Engineer: The target is the phosphatase domain of rat tyrosine-protein phosphatase non-receptor type 1: MEKEFEQIDKAGNWAAIYQDIRHEASDFPCRIAKLPKNKNRNRYRDVSPFDHSRIKLHQEDNDYINASLIKMEEAQRSYILTQGPLPNTCGHFWEMVWEQKSRGVVMLNRIMEKGSLKCAQYWPQKEEKEMVFDDTNLKLTLISEDVKSYYTVRQLELENLATQEAREILHFHYTTWPDFGVPESPASFLNFLFKVRESGSLSPEHGPIVVHCSAGIGRSGTFCLADTCLLLMDKRKDPSSVDIKKVLLEMRRFRMGLIQTADQLRFSYLAVIEG

The starting minibinder is: MSKLLKEFKEFARRLSKKYGLSEDQREEIESRFERLYDYLLDSPNATEEDAQLWAVDYFIFRIGKSLKGGALEEAVEEIKNFLRYVVENRKELL

A model of the two together, with the target as the first chain:
Amino acid sequence: MEKEFEQIDKAGNWAAIYQDIRHEASDFPCRIAKLPKNKNRNRYRDVSPFDHSRIKLHQEDNDYINASLIKMEEAQRSYILTQGPLPNTCGHFWEMVWEQKSRGVVMLNRIMEKGSLKCAQYWPQKEEKEMVFDDTNLKLTLISEDVKSYYTVRQLELENLATQEAREILHFHYTTWPDFGVPESPASFLNFLFKVRESGSLSPEHGPIVVHCSAGIGRSGTFCLADTCLLLMDKRKDPSSVDIKKVLLEMRRFRMGLIQTADQLRFSYLAVIEG
Amino acid sequence: MSKLLKEFKEFARRLSKKYGLSEDQREEIESRFERLYDYLLDSPNATEEDAQLWAVDYFIFRIGKSLKGGALEEAVEEIKNFLRYVVENRKELL
Repeated sequence: MEKEFEQIDKAGNWAAIYQDIRHEASDFPCRIAKLPKNKNRNRYRDVSPFDHSRIKLHQEDNDYINASLIKMEEAQRSYILTQGPLPNTCGHFWEMVWEQKSRGVVMLNRIMEKGSLKCAQYWPQKEEKEMVFDDTNLKLTLISEDVKSYYTVRQLELENLATQEAREILHFHYTTWPDFGVPESPASFLNFLFKVRESGSLSPEHGPIVVHCSAGIGRSGTFCLADTCLLLMDKRKDPSSVDIKKVLLEMRRFRMGLIQTADQLRFSYLAVIEG
Repeated sequence: MSKLLKEFKEFARRLSKKYGLSEDQREEIESRFERLYDYLLDSPNATEEDAQLWAVDYFIFRIGKSLKGGALEEAVEEIKNFLRYVVENRKELL
């Protein structure tokens, strides 16, 4: 892996390696995402969940959300990758968190980046200003917020108003991904990943962790690729047997477009190597 | 709105009008170009070829099958020329 990284970096071949991944990647139907009634549920018309792996909301009206279950069989870890919620899909987002029994939400973007809104404000910013999602009958309250230099951890309470059952949800917000390029070093990103792991939010006793950025494929793909590769390196006890490109291609069987740039691919290699 | 995003929207509009694309197809093209803007910011060293592969394959796959014969080839060439312009003028447009 380190030798492969050095060879690619020395030859300047990251773009070529990335293009090979794009050509080899799976292509499956996204018929449900493309239905006219679902047009306003998609942030980007060119990013859609595959039919076979989409998360279905447990409701009779319209079960569509732009979210995919990434199920890594060998690593025995699952993730839900989704877009940053739209103003009209925040209730659907929290319905999914509830129904899938997720413990944690990982957010890898800021609400505004590059001069544009990339995500709705889907969680309450003040403890006294809870959010109620009337369409899905859920209430969300900010319990506490711990702001660090490059990420923020929030404790949220999600209540199902129909049953009055409430759960704690941990919100892990990586706040320092640059507007331009990728981070120069993976150190803060890896530390963030390890904080998410230490919380138990990735543990199998909970439903899959929910991971998003704006489209739910670039930074989100980087997070999950790094986590899975590091798990496989520990599980196999042979780090050299882990092929990042093969792991990424397996993940792309569940959601299109994971890792959006050659620089993100290179960053993913760095993160796994230093991990 | 950035200068480049305005250029992308205008190009998508012209392309849609010239080739008779539906409103849904025009919106798909605009969405792809909005993400291309993010791609170019995320990849300051991306070449013309990188941008062309990123955008053109999507166009062919998602939209191009509604175009007859030579029209697809013309549209692809227009997209490639536009992307060359964008990459060559990246500093001024971003």

Analyst: All structures and binding effects here are computed, not measured.

Engineer: The Y58E variant and the starting binder bind about equally. True or false?

Analyst: False; it is predicted to bind far worse. The binder's Y58, on helix 3, rests against target D46, and with glutamate no reliable pose emerges. Replacing a ring with an acid beside another acid probably trades packing for repulsion.

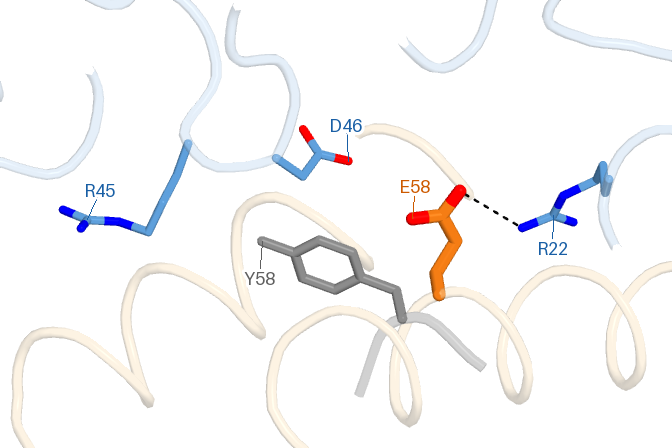
Y58E near target R22, R45 and D46, with the old side chain gray, the new one orange and target residues blue. Dashes in these pictures mark polar contacts in a single prediction; the text follows the consensus of the predictions, so the two can differ.

Engineer: How do R32Q, D38N, D57N and F61N together affect the favourability of binding?

Analyst: The predicted favourability falls steeply, and the pose becomes uncertain. On binder helix 2, R32 forms a salt bridge with target D46, and D38 with target K114 and K118. Neutral amides cannot keep those charge pairs. Binder D57 and F61 only graze the target, but no single swap can be blamed.

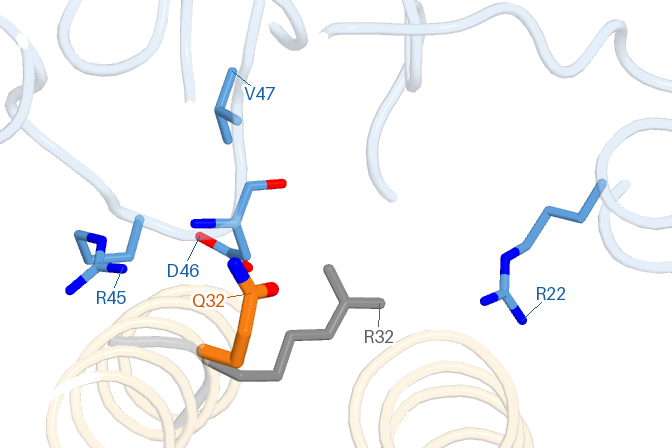
R32Q overlaid on the earlier pose, near target R22, R45 and D46.

Engineer: With R26F, D42S, S43N and F61W, would the binder lose grip?

Analyst: No, its predicted grip tightens greatly, and this becomes the template, the design that later swaps build on. Binder F61 only brushes target D27, whereas W61 packs against it and hydrogen-bonds to the backbone of target A25, something phenylalanine's ring cannot do. Binder S42 exchanges aspartate's salt bridge to target K114 for a hydrogen bond and lies against target F180. Binder N43 makes only glancing contact, and position 26 has no lasting contact either way. The pose also shifts, so credit belongs to the set.

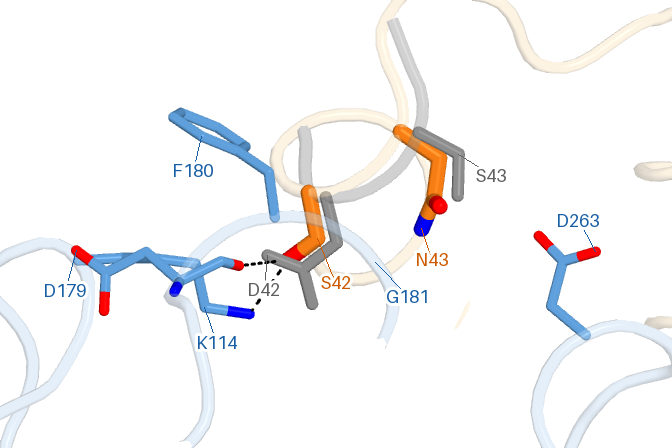
D42S and S43N near target K114, D179, F180 and G181, with the old binder overlaid on the new pose.

Engineer: A55M makes a better binder than the template. Agree or disagree?

Analyst: Agree, it is predicted to bind better, and M55 is carried forward. Neither residue at this helix 3 position touches the target consistently, so contacts don't explain the gain.

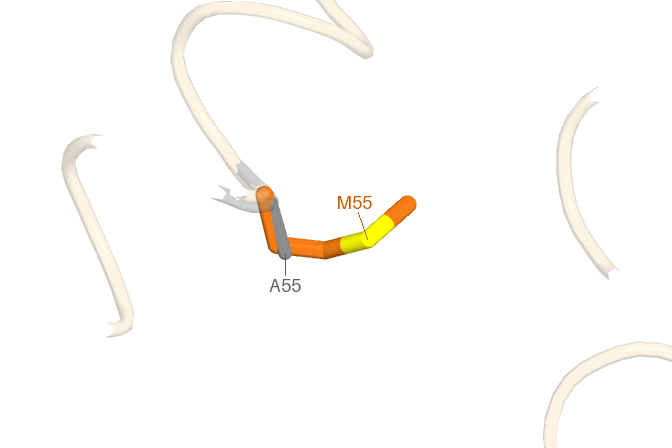
A55M, with no target residue close enough to draw.

Engineer: A variant with E27D and E30N binds about as well as the template. True or false?

Analyst: False; its predicted binding is weaker. In the template, both helix 2 glutamates form salt bridges with target R45. The binder's shorter D27 still lies against R45 but pairs with target K39, while N30 loses steady contact. Binder E34 loses its bridge to R45 too, so thinning the acidic cluster there is a plausible cause.

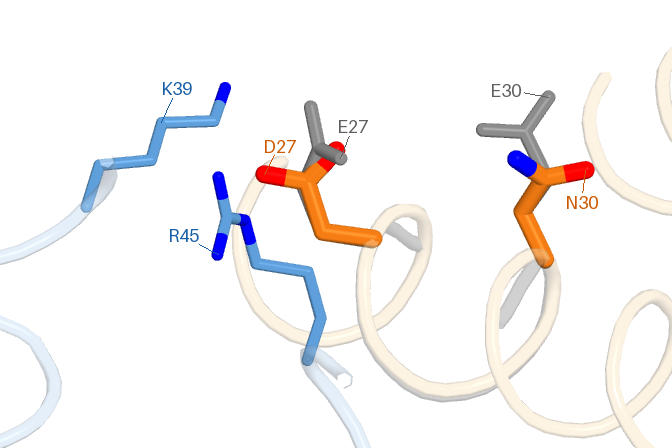
E27D and E30N beside target K39 and R45.

Engineer: What do W54Y and W61K do to the favourability of binding?

Analyst: It drops sharply in the prediction, leaving no dependable pose. Binder W54 sits against target Q260 and T261, while W61 contacts target A25 and D27. Lysine might seem a match for that aspartate, but it lacks tryptophan's broad face, and tyrosine offers a smaller one. Either loss could matter.

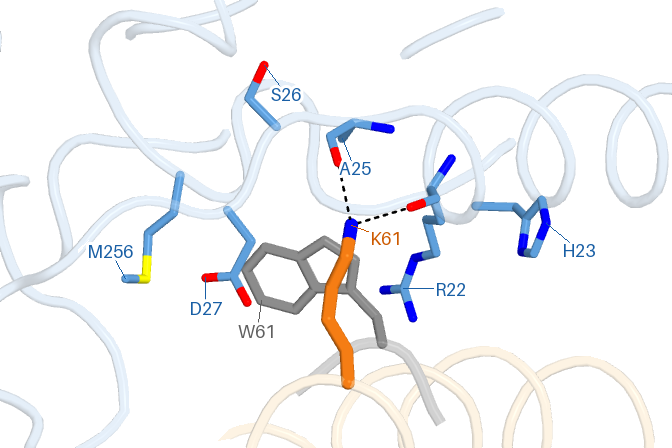
W61K near target R22, A25, S26 and D27.

Engineer: Would E34R loosen the binder's grip?

Analyst: Yes, the modelled grip is much looser. Binder E34, on helix 2, pairs with target R45; arginine makes no lasting contact, and binder E30 loses its bridge to R45 as well. A positive charge probably fits poorly beside that arginine.

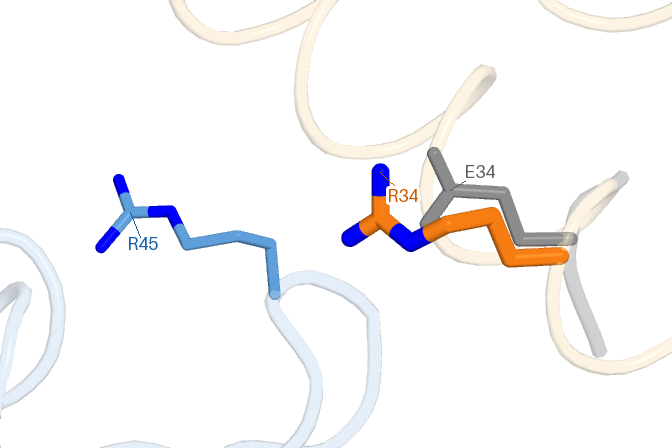
E34R beside target R45.

Engineer: E34I improves on the template. Agree or disagree?

Analyst: Disagree; it is predicted to bind worse, though less severely than E34R. The same two bridges to target R45 disappear. Together, these rounds suggest that removing the acid costs something and reversing its charge costs more.

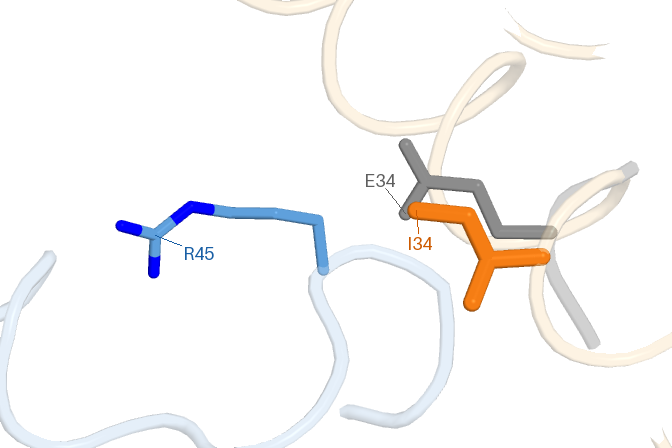
E34I beside target R45.

Engineer: Combining E28H, Y39R, L53N and R62K leaves binding about the same. True or false?

Analyst: False; predicted binding is far weaker, with no trustworthy pose. In the template, binder E28 pairs with target K34 and binder R62 with target D27. Binder Y39 rests on target T261, and L53 on target A15, Y18 and Q19. The swaps remove an acid and make two packing residues more polar, but their effects can't be separated.

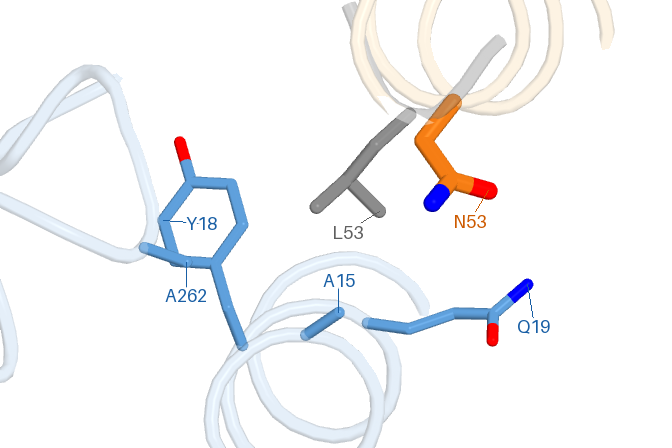
L53N overlaid on the earlier pose, near target A15, Y18 and Q19.

Engineer: How does binding favourability respond to E27W, Y39N, P44F and L53F?

Analyst: The computed favourability goes down a long way. Binder W27 still lies against target R45 but cannot form a salt bridge. N39 gives up packing against target T261 for a hydrogen bond to Q260. In the binder's loop, F44 loses proline's contact with target F180, and on helix 3, F53 keeps target A15 and Q19 but loses Y18. Any of these could contribute.

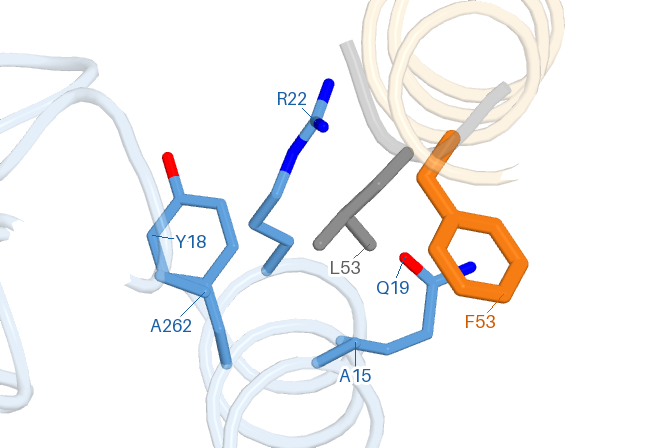
L53F near target A15, Y18, Q19 and R22.

Engineer: Would the binder lose grip with I29L?

Analyst: No, its predicted grip stays about the same, and the template keeps I29. Neither of these similar hydrophobic side chains makes steady contact with the target from this spot on helix 2.

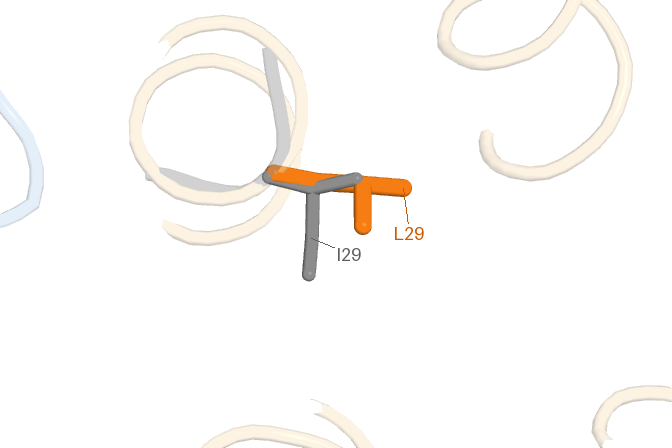
I29L, with no target residue within drawing range.

Engineer: R32F binds better than the template. Agree or disagree?

Analyst: Disagree; the prediction is far worse, without a credible pose. Binder R32 both packs against target D46 and pairs with its charge, and phenylalanine could supply only the packing. That salt bridge appears to outweigh the drawback of having the target's positive R22 nearby.

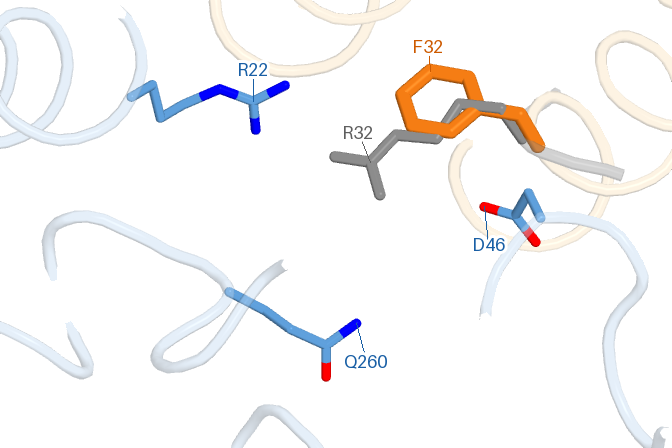
R32F near target R22, D46 and Q260.

Engineer: With Y58W and R90K, the binder matches the template. True or false?

Analyst: False; it is predicted to bind better, and both swaps join the template. Binder W58, like the template's tyrosine, only skims target R22 and D46, and position 90 on helix 4 has no steady contact before or after. Binder K9 no longer sits near the like-charged target R45, which may help, but the contacts offer no clear explanation or way to divide the credit.

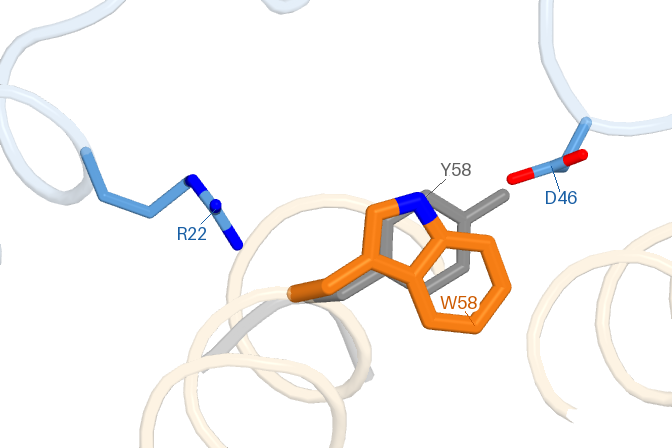
Y58W beside target R22 and D46.

Engineer: How is the favourability of binding affected by L53M?

Analyst: It goes down in the prediction. Methionine keeps leucine's packing against target A15 and Y18 and adds a backbone hydrogen bond to target R22, but loses Q19. Binder W54 also comes away from target Q260 and T261, and binder S42 stops packing against target K114. Leucine's branched shape may seat this part of helix 3 better.

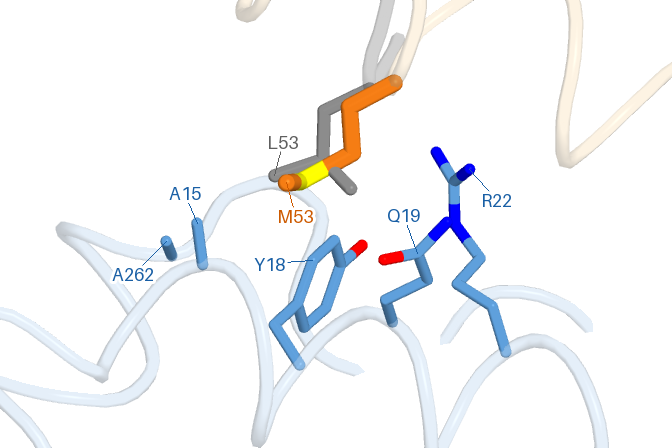
L53M near target A15, Y18, Q19 and R22.

Engineer: Would P44F alone cost the binder its grip?

Analyst: Yes, the expected grip loosens greatly, and no convincing pose remains. Binder P44 lies against target F180, a contact also lost in the earlier variant containing F44. Proline's compact, rigid ring probably both fits that aromatic face and shapes the binder's loop.

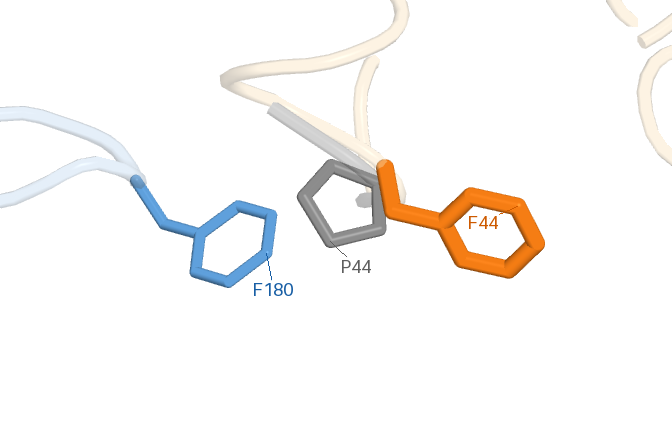
P44F overlaid on the earlier pose, beside target F180.

Engineer: W54Y, W58Y, W61Q and K90R together give a better binder. Agree or disagree?

Analyst: Disagree; modelled binding is far weaker. Binder Y54 hydrogen-bonds to target Q260 but loses tryptophan's packing there and on T261. Binder Q61 keeps the hydrogen bond to target A25 yet loses packing against target R22, A25, S26 and D27. This suggests hydrogen bonds can't replace broad ring contact. However, the other two swaps undo an earlier gain, even though Y58 packs against target D46, so the blame can't be assigned.

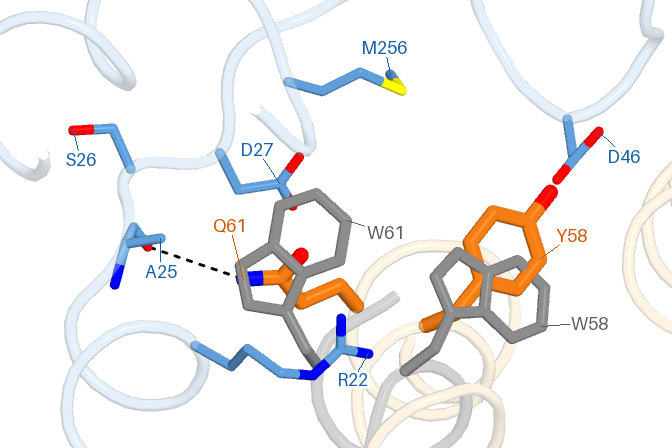
W61Q and W58Y near target R22, A25, S26, D27 and D46.

Engineer: The R35K variant and the template bind about equally. True or false?

Analyst: False; it is predicted to bind far worse, with its pose in doubt. From helix 2, binder R35 lies against target Y44, forms a salt bridge with D46 and hydrogen-bonds to Q260. Lysine keeps the charge, but probably can't serve all three partners as arginine's flat, branched tip does.

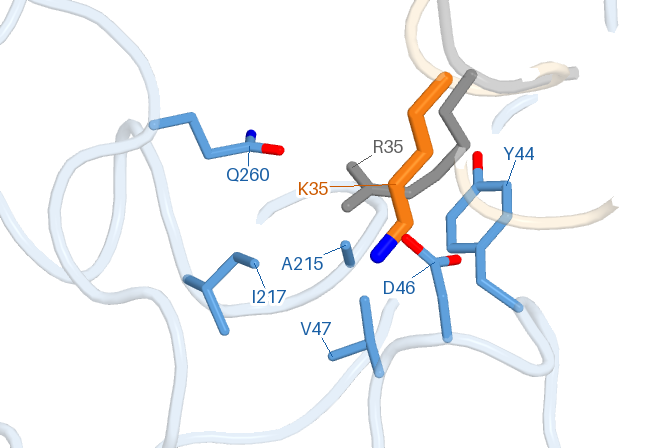
R35K overlaid on the earlier pose, near target Y44, D46 and Q260.

Engineer: Which design comes out best overall?

Analyst: The template carrying R26F, D42S, S43N, A55M, Y58W, F61W and R90K, which has a confidently modelled interface and is predicted to bind far better than the start: MSKLLKEFKEFARRLSKKYGLSEDQFEEIESRFERLYDYLLSNPNATEEDAQLWMVDWFIWRIGKSLKGGALEEAVEEIKNFLRYVVENKKELL

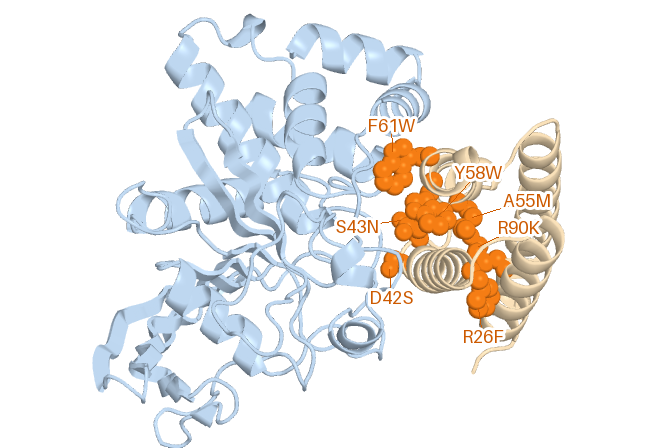
The final complex, with the target pale blue, the binder pale orange and side chains that differ from the start as orange spheres.

Engineer: What does this target want from a binder?

Analyst: The predictions favor matched charges along binder helix 2: arginines at 32 and 35 for target D46, and glutamates at 27, 30 and 34 around target K39 and R45. The best design also pairs binder E28 with target K34, and binder D38 with target K114 and K118, though those positions change only alongside others.

For packing, they favor binder P44 against target F180 and L53 against target A15, Y18 and Q19. With support only from combined swaps, they also favor a small polar residue at 42 near target K114, W54 on target Q260 and T261, W61 across target R22 and A25 to D27, and tryptophan at 58. M55 helps for reasons the contacts don't reveal.

They argue against an acid at 58, losing or reversing the charge at 34, phenylalanine at 32 or 44, and even seemingly mild swaps such as R35K and L53M, where shape appears to matter as well as chemical class.